The target is the mRNA-degrading endonuclease RelE of a RelBE toxin-antitoxin system from Nocardiopsaceae.

Target sequence: MRPITLEPLARRQIQELPATEADEVATALLSLASADDPTLEVDPYMPGGVGPIPYHGVLLTARVEAVVTLYVDHVRVVAVRPRT

Starting nanobody, numbered sequentially along the chain: EVQLVESGGGLVQPGGSLRLSCAASGFTFDKSSNSWVRQAPGKGLEWIGRIYDDDTTKYNPSLKSLVTISRDNSKNTLYLQMNSLRAEDTATYYCARFEFGEDTLTMIWGQGTTVTVSS

Predicted structure:
């Protein structure tokens, strides 16, 4: 599994979530970090990206979205917020 | 070293019940929060629920009626009771420990135990 790092904004946003939503997004991030091809698990944030890492995407769960940057060797979480 | 080992999986018929166990070592079990997650074939991980150090529990709302999480601190063991099982509950079940650090998410989980719900 790839390591998962949090930008300070994402850390604060997770702290503001209800515990069930924080656990939901943590589980989705684990699935993403364990995937063979994480780019298939997110919606593109910057479509048409050509070339290699990093890849920018939005990870969606039932109640939460996470903006992520996918590196070869880790996942970086940029922001986390409830879905409207 | 921190270890989590799941057991109790197997084949059950639809409508059946099953209790999974998670043996924990290498940390202070009664002072920790622990979670259950599952992964159906070809799908991502799905959060089931969490038990906290004061024994309160929180559940995925879509699963709340089917599952109960408990623990026995004298045995360092976490349990997942599942009832009214359906074919869609076929998955590998993991116990997990998630911690949000200052700039990291730390996860420890076991090898999992497989539950198959089939006629």
């Amino acid at each position: 599994m790839r390591p998962i790092t949090l930008e300070p904004l994402a850390r604060r946003q997770i702290q503001e979530l209800p515990a069930t939503e924080a656990d939901e997004v943590a589980t989705a991030l684990l699935s993403l970090a364990s995937a063979d091809d994480p780019t298939l698990e997110v919606d593109p944030y910057m479509p048409g990206g050509v070339g290699p890492i990093p890849y920018h995407g939005v990870l969606l769960t039932a109640r939460v979205e996470a903006v992520v940057t996918l590196y070869v060797d880790h996942v970086r979480v940029v922001a986390v917020r409830p879905r409207t | 070293e921190v270890q989590l080992v799941e057991s109790g999986g197997g084949l059950v018929q639809p409508g059946g019940s099953l209790r999974l166990s998670c043996a924990a070592s290498g940390f202070t079990f009664d002072k920790s929060s622990n979670s259950w997650v599952r992964q159906a074939p070809g799908k991502g991980l799905e959060w089931i629920g969490r038990i906290y150090d004061d024994d309160t529990t929180k559940y995925n709302p879509s699963l709340k009626s089917l599952v109960t999480i408990s623990r026995d601190n004298s045995k360092n063991t976490l349990y997942l009771q599942m009832n009214s099982l359906r074919a869609e509950d076929t998955a590998t079940y993991y116990c997990a420990r998630f911690e949000f650090g200052e700039d990291t998410l730390t996860m420890i989980w076991g090898q999992g135990t497989t539950v198959t719900v089939s006629s």

Every structure and outcome here is a computed view of the interface, not a laboratory measurement.

The starting nanobody is the template, the best design so far, on which replacements are made. The first is Phe100Glu, in the binder's CDR3 loop, where Phe100 rests against target Ile14 and Ala26 and hydrogen-bonds through its backbone to target Arg11. Checked in silico, it looks like a binder downgrade. The variant cannot be placed reliably on the target, so its contacts are unknown. Probably a carboxylate, which is costly to strip of water, suits this nonpolar patch poorly.

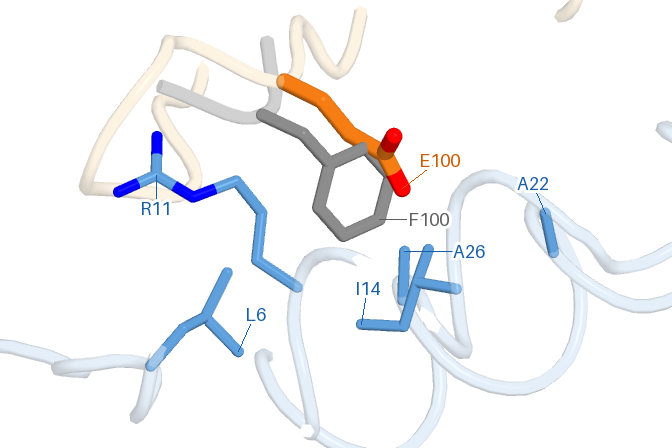
Phe100Glu, with the old side chain gray, the new one orange, and target Leu6, Arg11, Ile14, Ala22 and Ala26 blue. Throughout, dashed lines are the polar contacts of just the one model drawn; a bond that most other predictions lack is treated as absent in the text.

Phe100Ser + Met107Asp changes the same phenylalanine and a CDR3 methionine that lies against target Ile4 and Leu30. Predicted binding trails that of the template by a wide margin. No trustworthy structure emerges. Both replacements put short polar groups where hydrophobic ones met the target, a likely cause, though their shares cannot be separated.

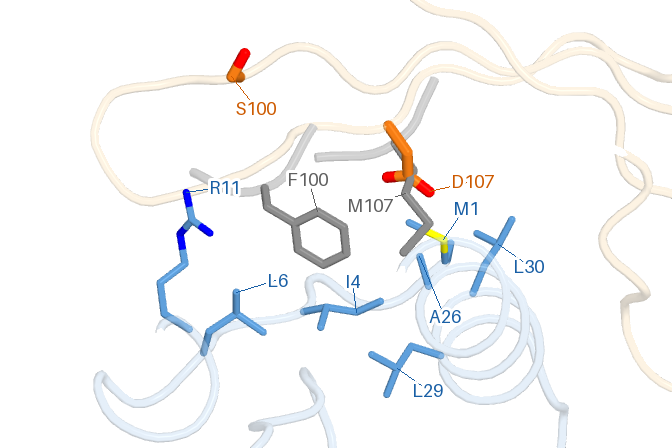
Phe100Ser + Met107Asp laid onto the template's pose, near target Ile4, Arg11, Ala26 and Leu30.

In Asp103Glu + Thr104Ser, the original aspartate forms a backbone-to-backbone hydrogen bond with target Leu6, while the threonine only grazes target Ile4, Thr5 and Leu6. When binding is modelled, the result is parity with the template, which is retained. The new residues behave like the old, and binder Phe98 gains contact with target Asp23 and Thr27. A main-chain bond needs no particular side chain, which may explain the tolerance.

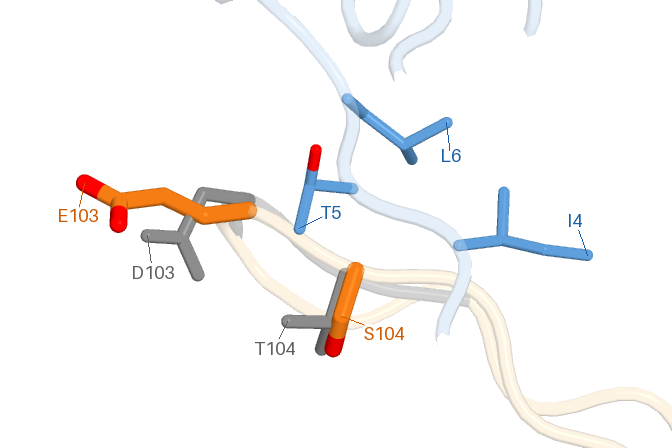
Asp103Glu + Thr104Ser beside target Ile4, Thr5 and Leu6.

Leu105Ala shortens a CDR3 residue that pairs its backbone with target Ile4 and nestles among target Ile4, Ala26 and Leu29. Think of it as a large downgrade to predicted binding. The bound arrangement becomes uncertain. Alanine can offer the same backbone bond, so the loss points to leucine's side chain, which probably fills the space between the target's strand and helix.

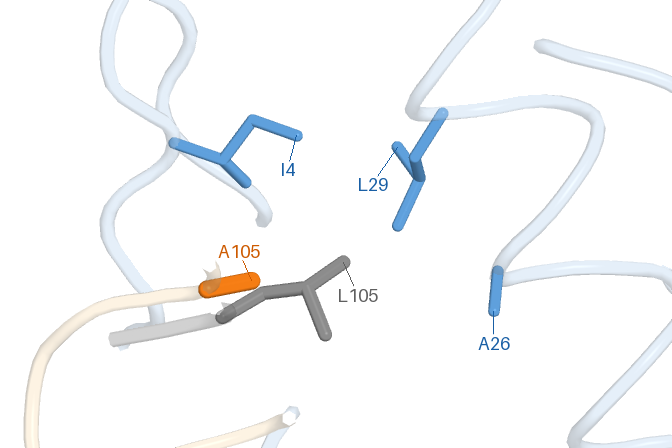
Leu105Ala with target Ile4, Ala26 and Leu29.

Tyr52Ile + Leu105Lys alters that leucine along with a CDR2 tyrosine that brushes target Ala19 and Asp23. The variant is predicted to be strongly affinity-lowering. Its contacts cannot be read with confidence. A charge in leucine's hydrophobic site is the likelier culprit, although Tyr52Ile is not tested alone.

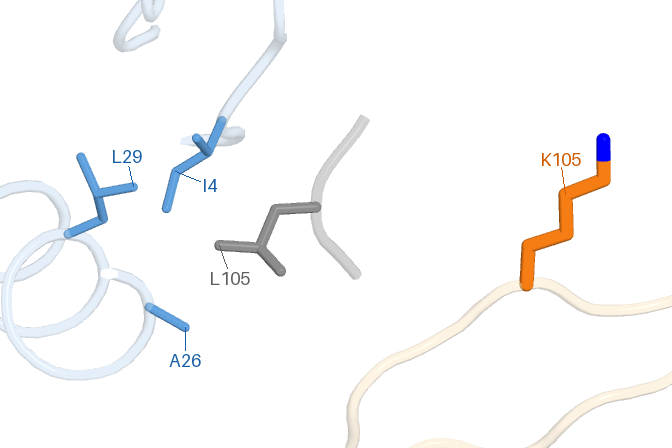
Leu105Lys laid onto the template's pose, with target Ile4, Ala26 and Leu29.

Phe98His + Phe100Leu replaces two CDR3 rings, the first touching target Ala26 and Leu30, the second target Ile14 and Ala26. If these replacements are made, the binder is expected to bind worse. There is no dependable complex to inspect. Histidine is more polar than phenylalanine and leucine is smaller, so either could cover the nonpolar surface less well.

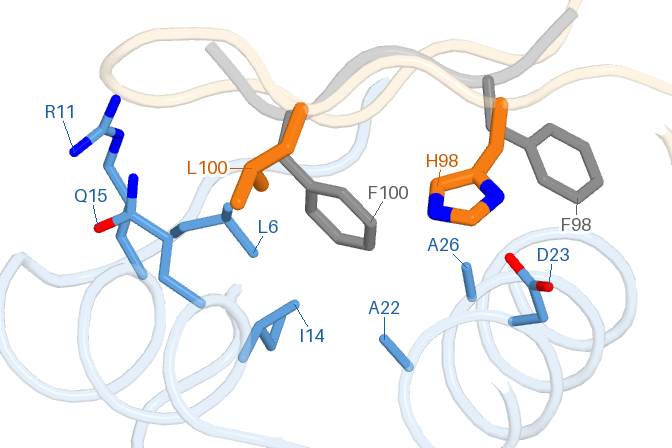
Phe98His + Phe100Leu among target residues including Ile14, Ala22, Asp23 and Ala26.

Gly101Tyr adds a side chain to a CDR3 residue whose backbone hydrogen-bonds to target Arg11. Checked computationally, this looks like a step down for the binder. Its placement is unresolved, leaving no contacts to explain the loss. Perhaps the loop has trouble accommodating a bulky ring here.

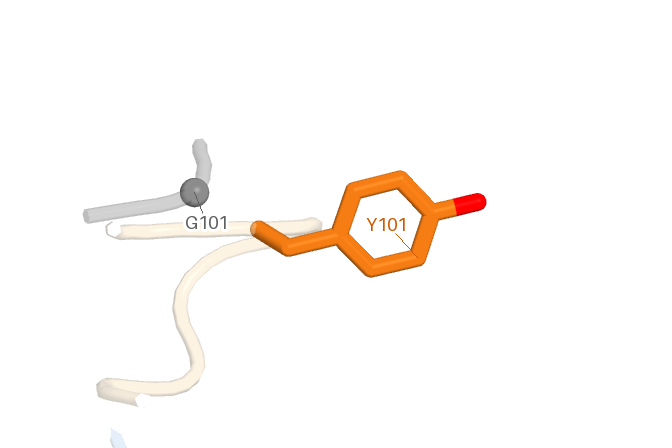
Gly101Tyr, with no target residue close enough to draw.

Arg50Asn + Phe100Gln changes the CDR2 arginine that forms a salt bridge with target Asp23, plus the ring against target Ile14 and Ala26. Modelled binding falls far behind that of the template. No convincing binding mode is found. Asparagine cannot supply the positive charge, and glutamine is polar, so the design plausibly loses both an ionic and a hydrophobic anchor.

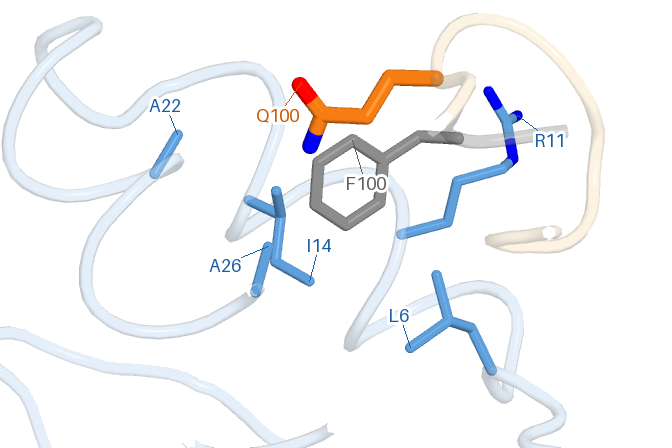
Phe100Gln with target Leu6, Arg11, Ile14, Ala22 and Ala26.

Glu102Tyr + Leu105Val involves a glutamate that just reaches target Arg11 and the leucine seated among target Ile4, Ala26 and Leu29. The computed result for binding is a loss relative to the template. The geometry is uncertain. Valine is hydrophobic but shorter than leucine and may not reach as far into the site; the tyrosine could also contribute.

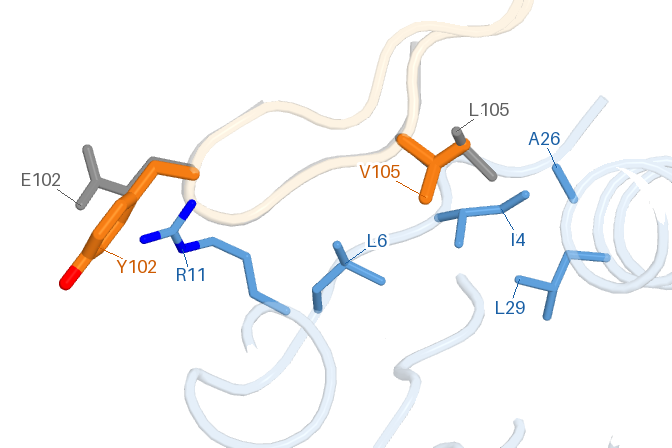
Glu102Tyr + Leu105Val with target Ile4, Leu6, Arg11, Ala26 and Leu29.

Glu102Trp + Thr104Val changes two lightly engaged binder residues, one near target Arg11 and one alongside target Ile4 to Leu6. Think of the pair as a downgrade to expected binding. Without a reliable structure, the cause stays open. One possibility is that position 102 disfavors large aromatics, which would also fit the tyrosine design.

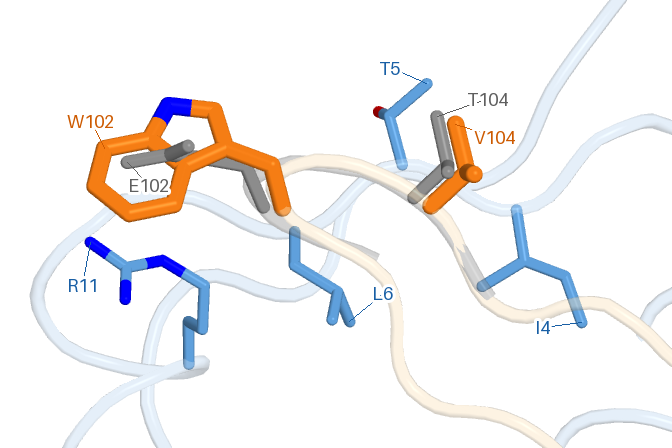
Glu102Trp + Thr104Val with target Ile4, Thr5, Leu6 and Arg11.

Tyr52Ala + Gly101Met replaces the tyrosine skimming target Ala19 and Asp23 and the glycine bonded to target Arg11. The prediction labels this variant affinity-lowering. It yields no firm picture of the interface. A long side chain at 101 might disturb the loop, or Tyr52 might support the binder's own structure.

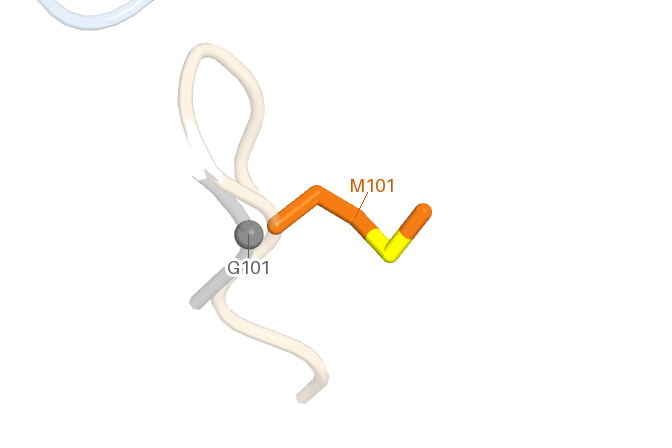
Gly101Met, with no target residue within drawing range.

Thr104Met lengthens the residue that lightly touches target Ile4, Thr5 and Leu6. With this replacement, the binder is predicted to bind about equally well, and the template stays. Met104 also grazes target Pro3. Binder Phe98 picks up target Asp23, while binder Phe100 gains target Ala22 and loses its bond to target Arg11. The side chain at 104 seems too loosely engaged to add much.

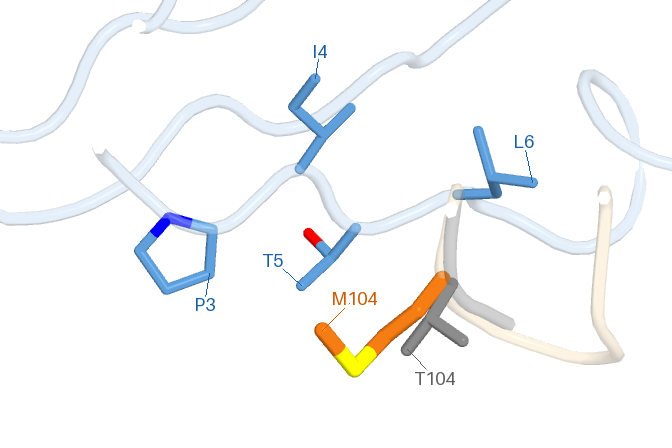
Thr104Met beside target Pro3, Ile4, Thr5 and Leu6.

Asp103Leu + Leu105Val changes both residues whose backbones pair with the target's strand, at Leu6 and Ile4 respectively. In silico, the combination looks like a downgrade. How it sits on the target is unclear. Both designs containing Val105 fare worse, which suggests that shortening the leucine is costly, though neither isolates it.

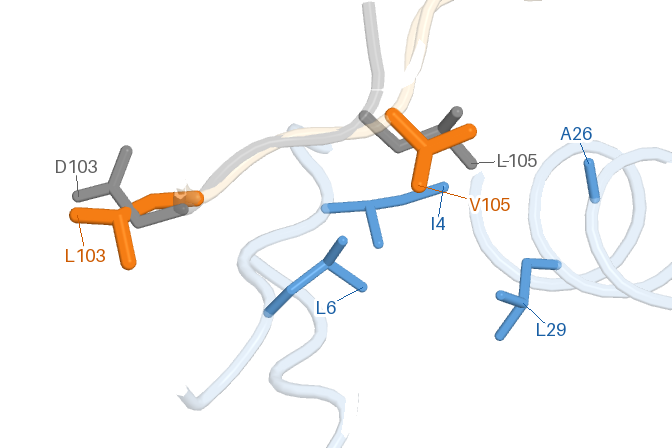
Asp103Leu + Leu105Val with target Ile4, Leu6, Ala26 and Leu29.

Phe100Asp + Met107Asn revisits the ring on target Ile14 and Ala26 and the methionine on target Ile4 and Leu30. Computed binding trails that of the template. No well-defined complex results. As with the serine and aspartate pair, polar groups probably make poor partners for these hydrocarbon side chains.

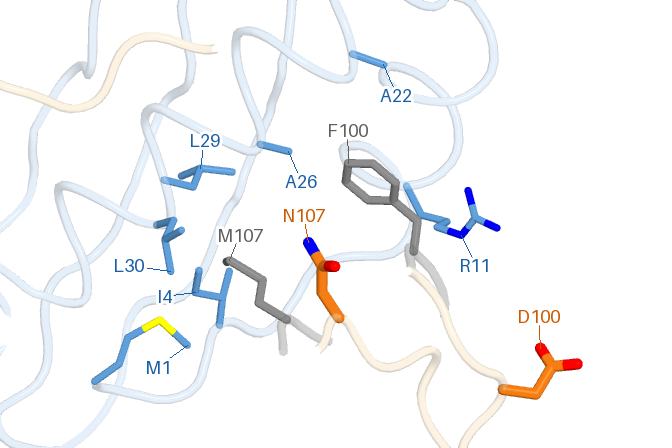
Phe100Asp + Met107Asn laid onto the template's pose, near target Ile4, Arg11, Ala26 and Leu30.

Phe100Trp enlarges the residue that contacts target Ile14 and Ala26 and bonds to target Arg11. When binding is modelled, the result is a large gain, and this design becomes the template. Trp100 keeps target Ile14 and Ala26 and also reaches target Leu6, Val25 and Leu29, while binder Phe98 adds target Thr27. The backbone bonds from position 100 to target Arg11 and from binder Leu45 to target Ser31 disappear. The broader indole ring apparently fills a hydrophobic pocket that phenylalanine only partly occupies, outweighing those losses. That reading also fits the poorer showing of every design with a smaller or more polar residue here.

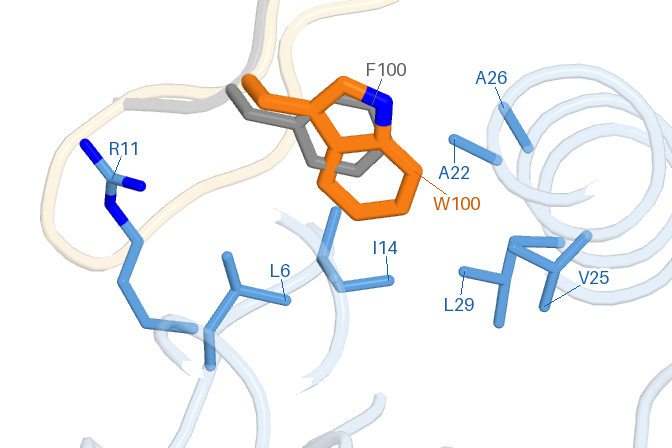
Phe100Trp with target Leu6, Arg11, Ile14, Ala22, Val25, Ala26 and Leu29.

On the Trp100 template, Lys58Leu + Asp103Thr changes a CDR2 lysine lying against target Thr20 and the aspartate paired with target Leu6. Think of it as an upgrade to predicted binding; both replacements join the template. Leu58 touches target Ala19 as well as Thr20, and Thr103 preserves the backbone pairing, though binder Glu102 loses a backbone bond that it made to target Arg11 in the previous template. Leucine may suit those small, uncharged helix residues better than lysine does, but the credit cannot be assigned to either replacement alone.

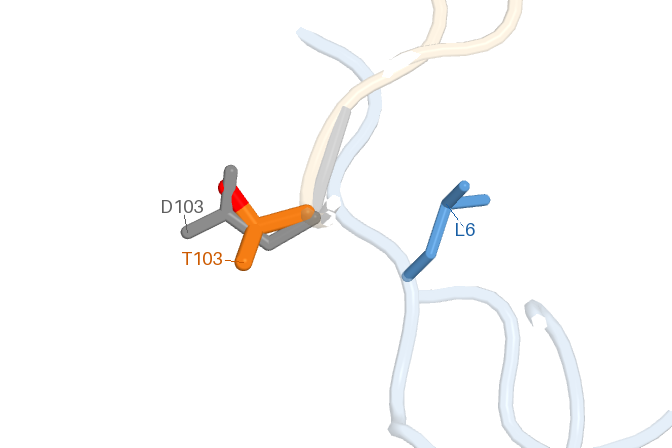
Asp103Thr beside target Leu6.

Asp53Pro + Thr106Ser alters a CDR2 and a CDR3 residue, neither in lasting contact with the target. The variant is predicted to be affinity-preserving and is not carried forward. The new residues also stay out of the interface, presumably why so little changes.

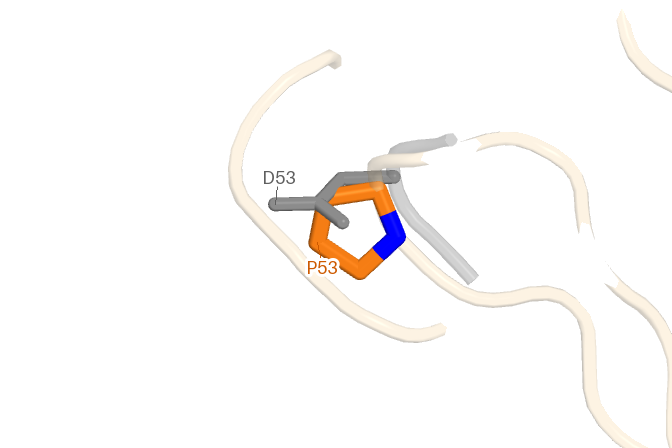
Asp53Pro, with no target residue near enough to show.

Thr56Gly + Gly101Thr changes a CDR2 threonine with no persistent target contact and the glycine whose backbone bonds to target Arg11. If both are made, the binder is expected to bind far worse. Thr101 keeps the bond, binder Leu45 regains its bond to target Ser31, and binder Leu105 adds target Leu30. However, binder Val37, Pro61 and Trp100 lose touch with target Thr27, Arg63 and Val25, respectively. The binder may sit a little differently, or a flexible glycine at 56 may loosen CDR2.

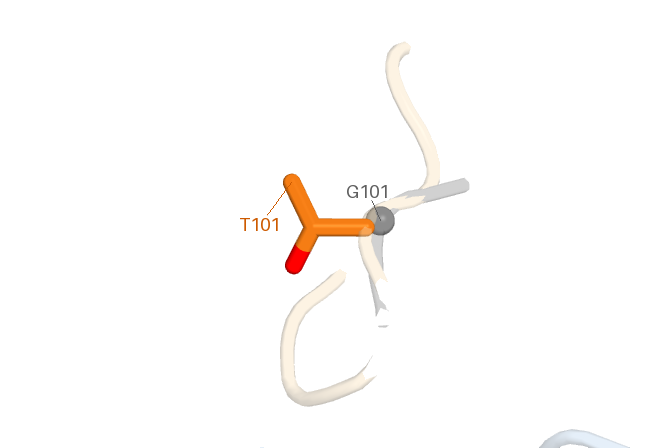
Gly101Thr, with no target residue close enough to appear.

Glu99Ile + Gly101Thr combines the same glycine replacement with one at a CDR3 glutamate that makes no consistent target contact. Checked in silico, it looks like a wash, and the template stands. Thr101 again bonds to target Arg11. The gains at binder Leu45 and Leu105 recur, as do the losses at Val37 and Trp100, while binder Phe98 trades target Thr27 for Asp23. Those shared shifts therefore explain little of the preceding design's large drop. Suspicion falls on Thr56Gly, unless Glu99Ile is offsetting a cost of Thr101.

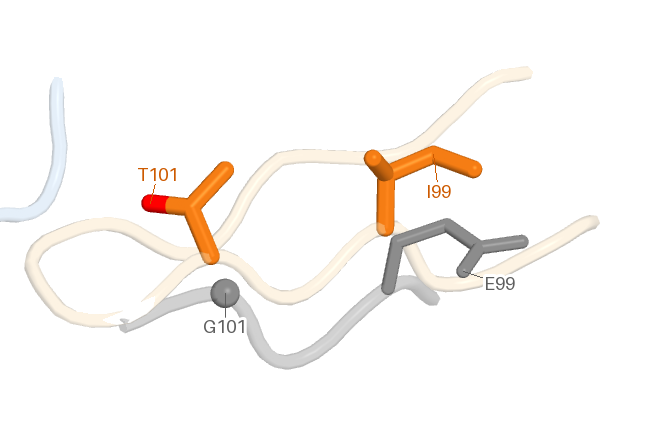
Glu99Ile + Gly101Thr, with no target residue in drawing range.

The best design overall is Lys58Leu + Phe100Trp + Asp103Thr. It is predicted to bind far better than the starting nanobody, and its interface is modelled with confidence.

Final sequence: EVQLVESGGGLVQPGGSLRLSCAASGFTFDKSSNSWVRQAPGKGLEWIGRIYDDDTTLYNPSLKSLVTISRDNSKNTLYLQMNSLRAEDTATYYCARFEWGETTLTMIWGQGTTVTVSS

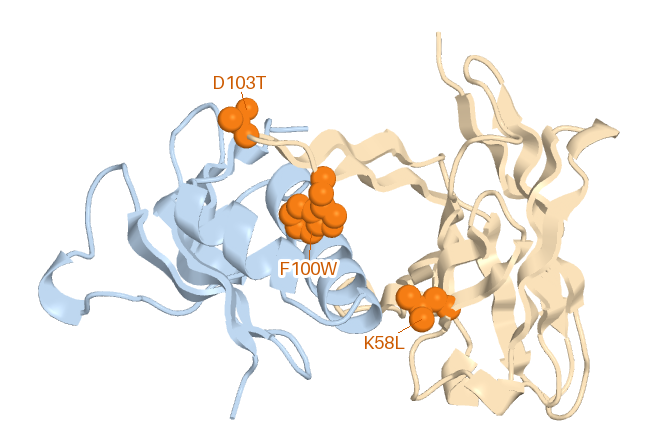
The whole final complex, with the target pale blue, the binder pale orange, and the side chains of Lys58Leu, Phe100Trp and Asp103Thr as orange spheres.

Against this target, the predictions favor a CDR3 that fills the hydrophobic surface between the target's strand and helices. The clearest preferences are tryptophan at binder position 100, reaching target Leu6, Ile14, Val25, Ala26 and Leu29, and leucine at 105, against target Ile4, Ala26 and Leu29. Binder Phe98, Met107, Trp109 and Leu45 extend this nonpolar cover around target Leu30. Binder positions 103 and 105 hold the strand through their backbones, with aspartate, glutamate or threonine all compatible at 103.

Along the target's helix, the favored design keeps binder Arg50 paired with target Asp23, sets binder Leu58 against target Ala19 and Thr20, and rests framework Val37 and Trp47 on target Thr27. Binder positions 53, 104 and 106 accept some changes without predicted benefit.

The predictions disfavor smaller or polar residues at binder positions 100 and 105 and bulky ones at 101. With less certainty, because the evidence comes from paired replacements, they also argue against polar residues at 98 and 107, aromatics at 102, glycine at 56, and giving up Arg50.